The chemical problem at this site was that charged and greasy side chains sat close together on a mostly helical surface. A binder had to cover leucine, valine and tryptophan while also accommodating arginine, aspartate and glutamate, which are costly to take out of water without a polar partner.

The target was a DUF3024 domain-containing protein from a Caldilineaceae bacterium: MQNIDIPLPTTLDNKTIETFIDAAIAQCGLGVTLRDTLKKYPGSIHWHLKLGRKPGILEVTLWPEQHRAWFSVQSGRRAPWIADDISRLDELIRLRLWVD

The starting binder, and first incumbent, was a nanobody: QVKLEESGGGLVQAGGSLRLSCAASGRTSSILASGWFRQTPGKERELVAAITWFETFTHYADSVKGRFTISRDNAKSTVYLQMNSLKPEDTAVYYCAAQGRSTFKTYWGPGTQVTVSS

Every structure and binding outcome here was computed, and none was measured. Numbering runs sequentially along each chain, with no antibody scheme applied. All substitutions were in the binder, each candidate being built from the incumbent, the best design so far.

## Candidate 1: G100D

With G100D, the binder was predicted to bind about as strongly as the incumbent. G100, in CDR3, had made a backbone hydrogen bond to target R94. Aspartate might have paired with that arginine, but it only grazed it, and the hydrogen bond was gone. The substitution was not kept.

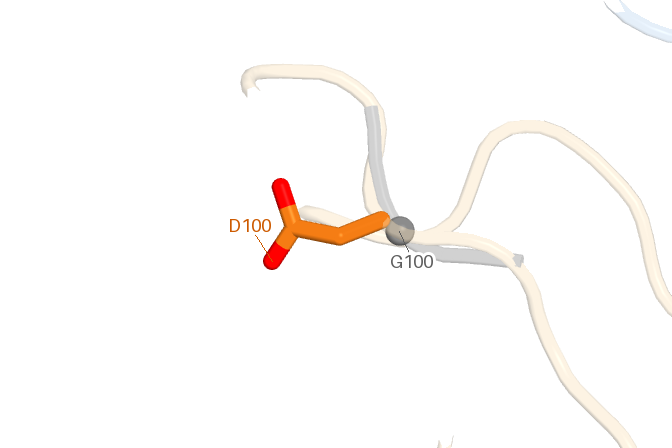
Close-up of G100D, old side chain gray and new orange, with no target residue (blue in other close-ups) near enough to be drawn. Here and below, any dashes link polar atoms that lie close in one sampled model; a bond that most other predictions lack is treated as absent in the text.

## Candidate 2: H59V

The predicted affinity of the H59V variant came out about even with the incumbent's. In CDR2, histidine had rested against target V99, whereas valine leaned on target L95. One nonpolar contact apparently stood in for another, and H59 stayed.

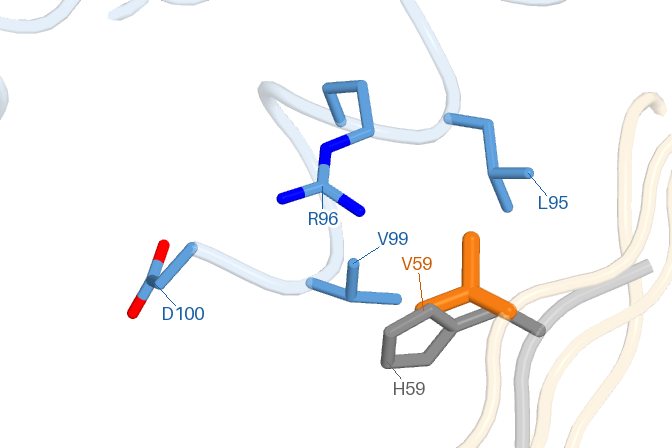
H59V with target L95, R96, V99 and D100.

## Candidate 3: L32A and T52S

Grafting L32A and T52S onto the incumbent left its modelled grip essentially unchanged. L32, in CDR1, had lain against target E91 and R94, while alanine made no lasting contact. In CDR2, serine preserved threonine's hydrogen bond and packing with target E91 but no longer reached L95. Binder G100 also lost its hydrogen bond to target R94. The trimmed contacts seemed dispensable, but neither substitution was adopted.

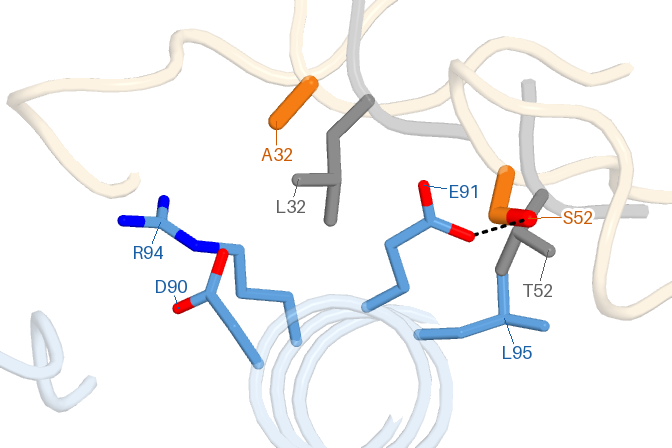
T52S and L32A with target D90, E91, R94 and L95.

## Candidate 4: A50F

Applied to the incumbent, A50F was predicted to disfavor binding. This CDR2 alanine had sat just within reach of target L95, W98 and V99, an inviting spot for a hydrophobic group. The variant could not be placed reliably on the target, so its contacts were unknown. A phenyl ring was probably too large for the gap, and alanine stayed.

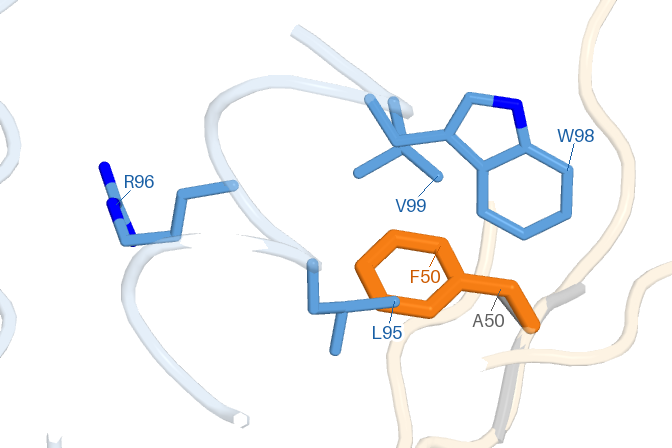
A50F laid onto the earlier design's pose, with target L95, R96, W98 and V99.

## Candidate 5: S34F

For S34F, predicted affinity was essentially unaltered. The CDR1 serine had only brushed target W98, and phenylalanine did no more despite its size. This suggested that the position was poorly placed to bring a ring against the indole. The incumbent stood.

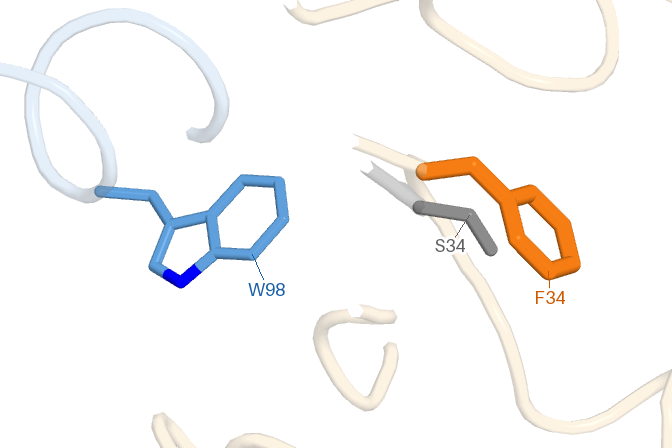
S34F with target W98.

## Candidate 6: A97D

The A97D variant was predicted to be a far weaker binder than the incumbent. A97, at the base of CDR3, had put its methyl group against target W98, and the variant yielded no trustworthy pose. A likely explanation was that a carboxylate, crowded against the indole, would give up water without finding a counter-charge. It was discarded.

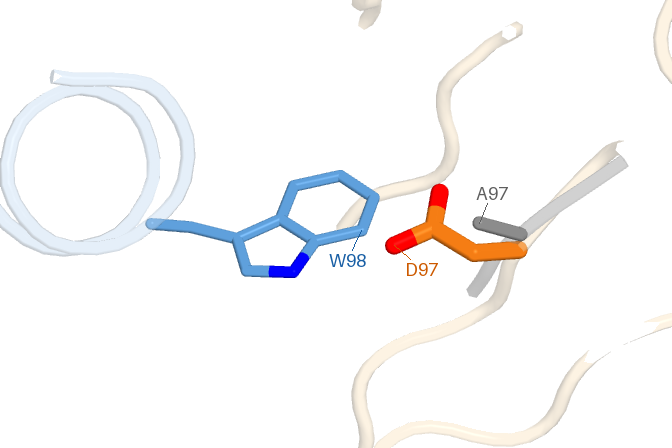
A97D laid onto the earlier design's pose, with target W98.

## Candidate 7: L32M and T103I

Carrying L32M and T103I, the binder was expected to bind about as strongly as the incumbent. Methionine touched target E91 and R94 more lightly than leucine had. In CDR3, T103 had only skimmed target R94, whereas isoleucine packed against it and the target's P7, L8 and P9 loop. Binder Q99 gained a hydrogen bond to the target R94 backbone, while binder T52 lost its bond to target E91. Gains and losses may have cancelled, and the pair was dropped.

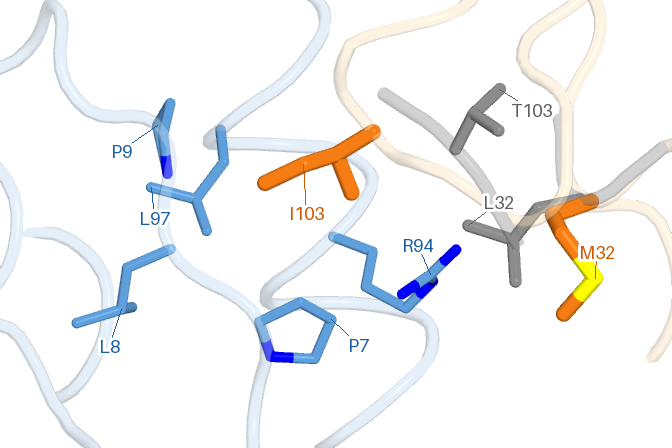
T103I and L32M, with the old binder laid onto the new pose, beside target P7, L8, P9, R94 and L97.

## Candidate 8: T56S

The computed affinity of the T56S variant came out ahead of the incumbent's. This CDR2 threonine had made no persistent target contact, and serine just reached target E91. Packing against that glutamate passed from binder F54 to binder F57. Removing a methyl group may have let the loop settle differently, though the contacts did not really explain the gain. T56S was carried forward in the new incumbent.

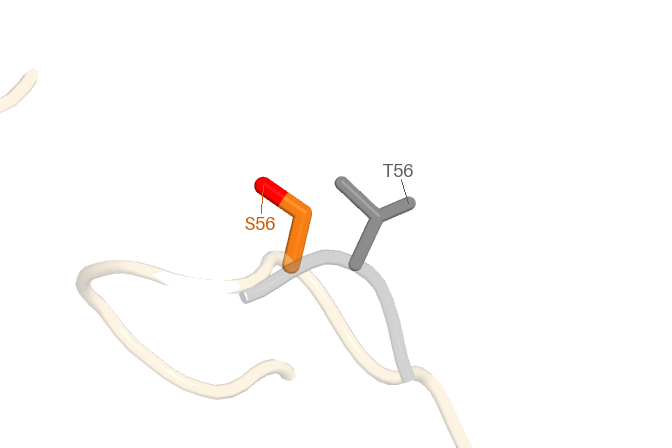
T56S, with no target residue close enough to be drawn.

## Candidate 9: S56K and T106I

Introducing S56K and T106I greatly loosened the incumbent's predicted grip. Lysine lost serine's light touch on target E91 and formed no salt bridge. T106, in CDR3, had both hydrogen-bonded to and packed against target W98, which isoleucine hardly reached. Binder F104 also slipped off that tryptophan, and binder F54 replaced E55 and F57 in packing against target E91. Losing the threonine hydroxyl was a plausible cause, but either substitution could have been responsible. Neither was kept.

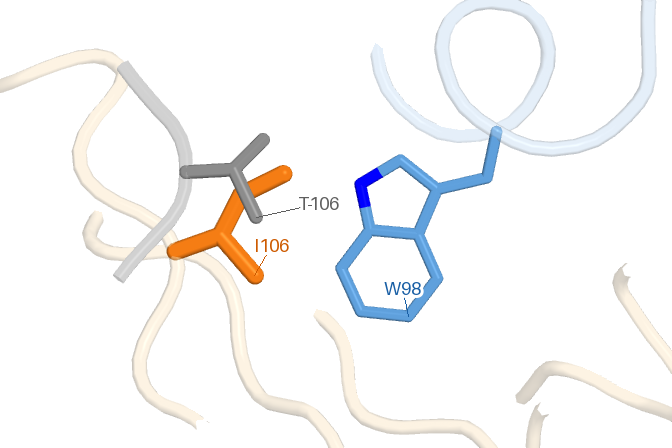
T106I with target W98.

## Candidate 10: S34N

Applied to the incumbent, S34N was roughly neutral for predicted binding. Asparagine stayed at the fringe of target W98, like serine and phenylalanine before it, so its amide apparently had little to engage. Binder L32 stopped packing against target E91 at no evident cost. Serine was retained.

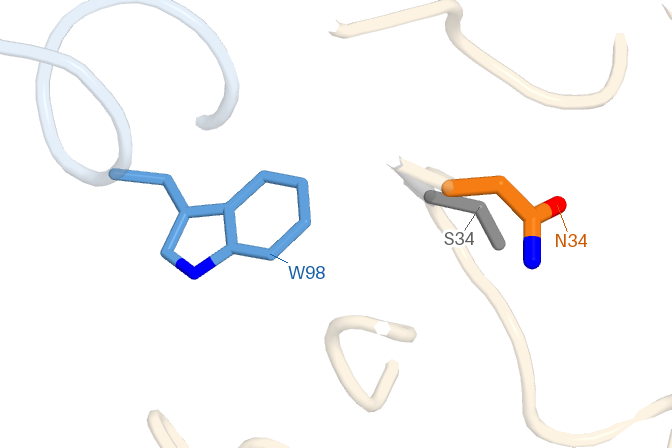
S34N with target W98.

## Candidate 11: A33I

With A33I, predicted affinity improved. This CDR1 alanine had contacted only target W98, whereas isoleucine also reached L95 and R94. The branched hydrocarbon probably filled spare room among them, which makes chemical sense because even arginine has a nonpolar stem.

Nearby, binder L32 picked up target D90, binder Q99 hydrogen-bonded to target R94, and binder F104 shifted its packing from target W98 to R94. Binder T52 and F57 let go of target L95 and R88, respectively. A33I joined T56S in the incumbent.

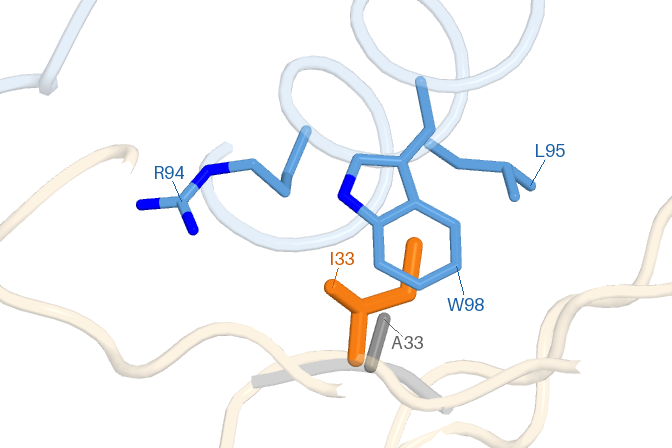
A33I with target R94, L95 and W98.

## Candidate 12: S34D and S102G

The variant with S34D and S102G was predicted to be neither appreciably stronger nor weaker than the incumbent. Aspartate remained marginal to target W98. In CDR3, S102 had grazed target P7, and glycine grazed R94 as well. Other contacts were reshuffled: binder F54 gained target D84 and R88, for example, while binder R101 lost its backbone hydrogen bond to target R94. Both substituted positions looked peripheral, and the incumbent stood.

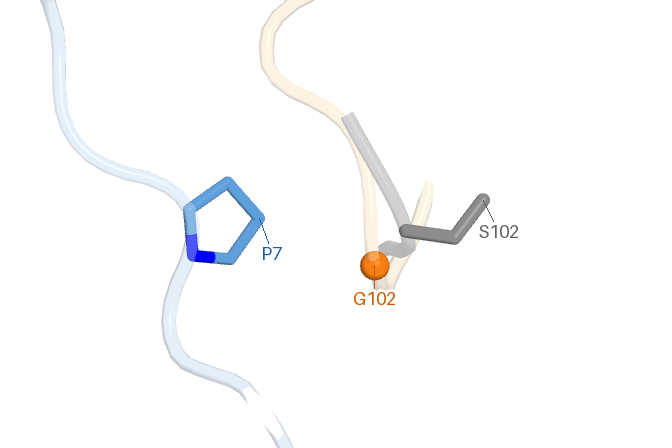
S102G with target P7.

## Candidate 13: L32H

With L32H, the binder was modelled as binding about as strongly as the incumbent. Leucine had lain across target D90, E91 and R94. Histidine kept the R94 packing and hydrogen-bonded to D90, and binder E55 gained a hydrogen bond to target S87. Such bonds may merely have replaced bonds to water, which would explain the lack of benefit. It was not adopted.

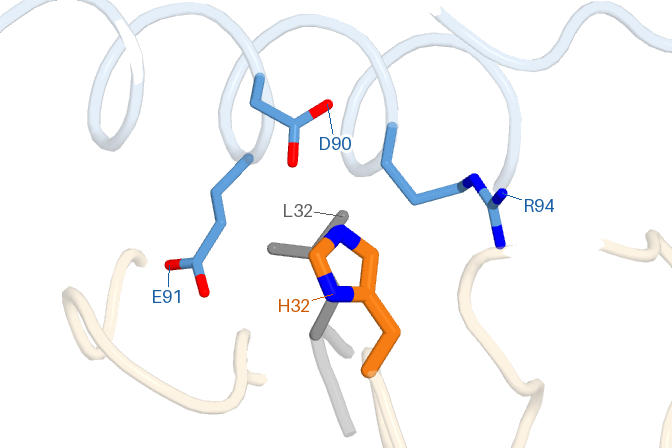
L32H with target D90, E91 and R94.

## Candidate 14: A98P

The predicted affinity of the A98P variant came out far behind the incumbent's. Binder A98, in CDR3, had only a faint contact with target W98, and proline had no consistent one. So small a loss could hardly explain the drop. More likely, proline's constrained ring and missing backbone NH disturbed the base of CDR3, between the contacting residues A97 and Q99. Alanine stayed.

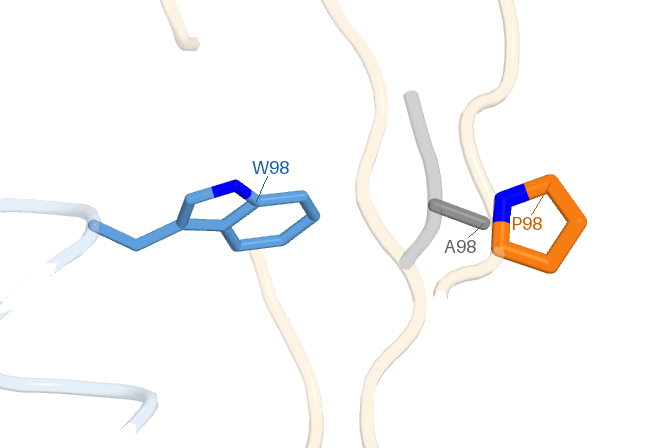
Binder substitution A98P with target W98.

## Candidate 15: L32F and F104L

Grafting L32F and F104L onto the incumbent improved its predicted grip. Phenylalanine at 32 covered the same target D90, E91 and R94 as leucine had, perhaps with a broader face. In CDR3, leucine at 104 kept phenylalanine's contacts with target P7, L8, P9 and R94 but gave up L97. Binder F57 regained target R88. A better shape match was plausible, but neither substitution was tested alone, so the credit could not be divided. Both were carried forward.

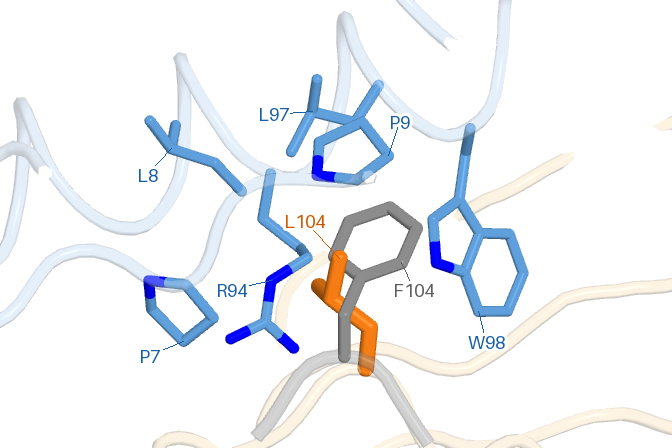
F104L with target P7, L8, P9, R94, L97 and W98.

## Candidate 16: E55G

Applied to the incumbent, E55G was close to neutral for computed binding. The CDR2 glutamate had packed against target R88 and E91 and formed a salt bridge with R88. Glycine kept only the backbone hydrogen bond to E91, while binder F54 moved from target E91 toward D84 and R88. Either the salt bridge was worth little or the new packing compensated. E55 was retained.

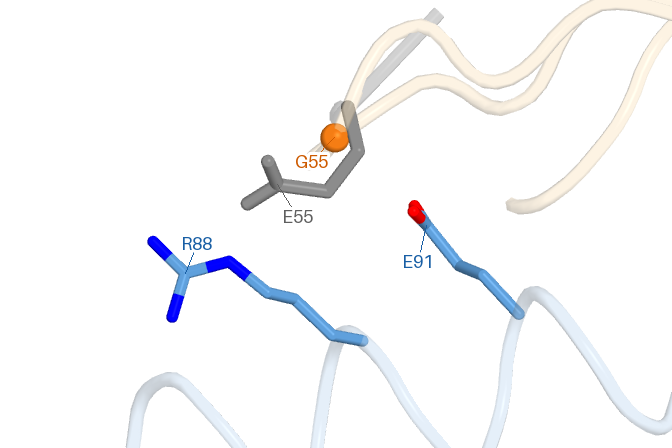
E55G with target R88 and E91.

## Candidate 17: I33G

For I33G, predicted affinity was severely compromised. Isoleucine had nestled among target R94, L95 and W98, whereas glycine scarcely reached the tryptophan. Binder F37 lost its contact with target W98 too, and binder F32 and T52 picked up target L95 without making up the deficit. Isoleucine outranking both alanine and glycine suggested that nonpolar volume mattered here, though glycine's flexibility may have contributed. I33 stayed.

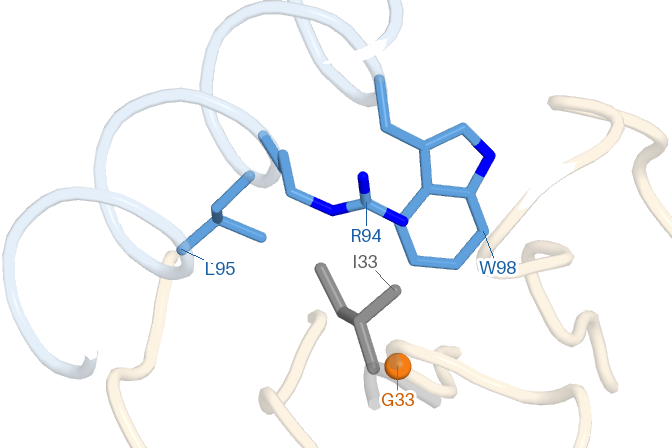
I33G with target R94, L95 and W98.

## What this target wanted

The overall best was candidate 15, carrying L32F, A33I, T56S and F104L. It was predicted to bind far better than the start, with a confidently modelled interface.

Its sequence was: QVKLEESGGGLVQAGGSLRLSCAASGRTSSIFISGWFRQTPGKERELVAAITWFESFTHYADSVKGRFTISRDNAKSTVYLQMNSLKPEDTAVYYCAAQGRSTLKTYWGPGTQVTVSS

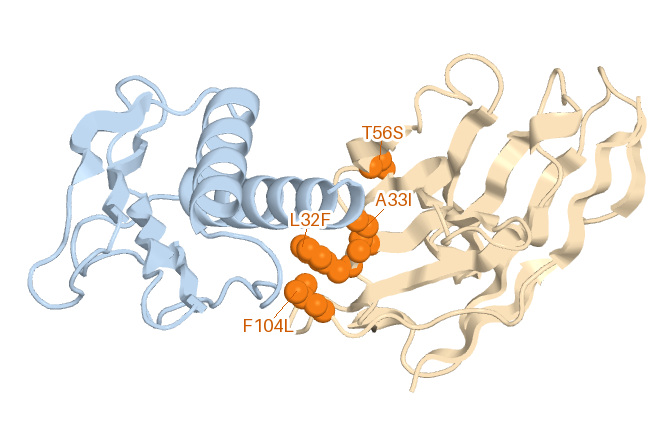
The whole final complex, target pale blue and binder pale orange, with side chains that differ from the start as orange spheres.

The predictions favored a closely fitted nonpolar surface around target L95, W98 and V99. The clearest preference was for a branched hydrophobe at binder position 33, with small alanines at 50 and 97. Framework F37 and L47, along with H59 and Q99, completed that surface. F32 over the target's charged residues and L104 against its P7 to P9 loop were favored as a pair, and serine was preferred at 56 for unclear reasons.

In the final model, target E91 took hydrogen bonds from the binder's T52 hydroxyl and CDR2 backbone, with F57 packed alongside. Target R94 bonded to binder Q99 and the CDR3 backbone, and target D90 paired with binder R101, a position left untested. Extra polar contacts brought no reliable predicted gain, and positions 34 and 55 tolerated what was tried.

The predictions argued against an aromatic ring at binder position 50, a carboxylate at 97, proline at 98, glycine at 33, and the combination of S56K with T106I.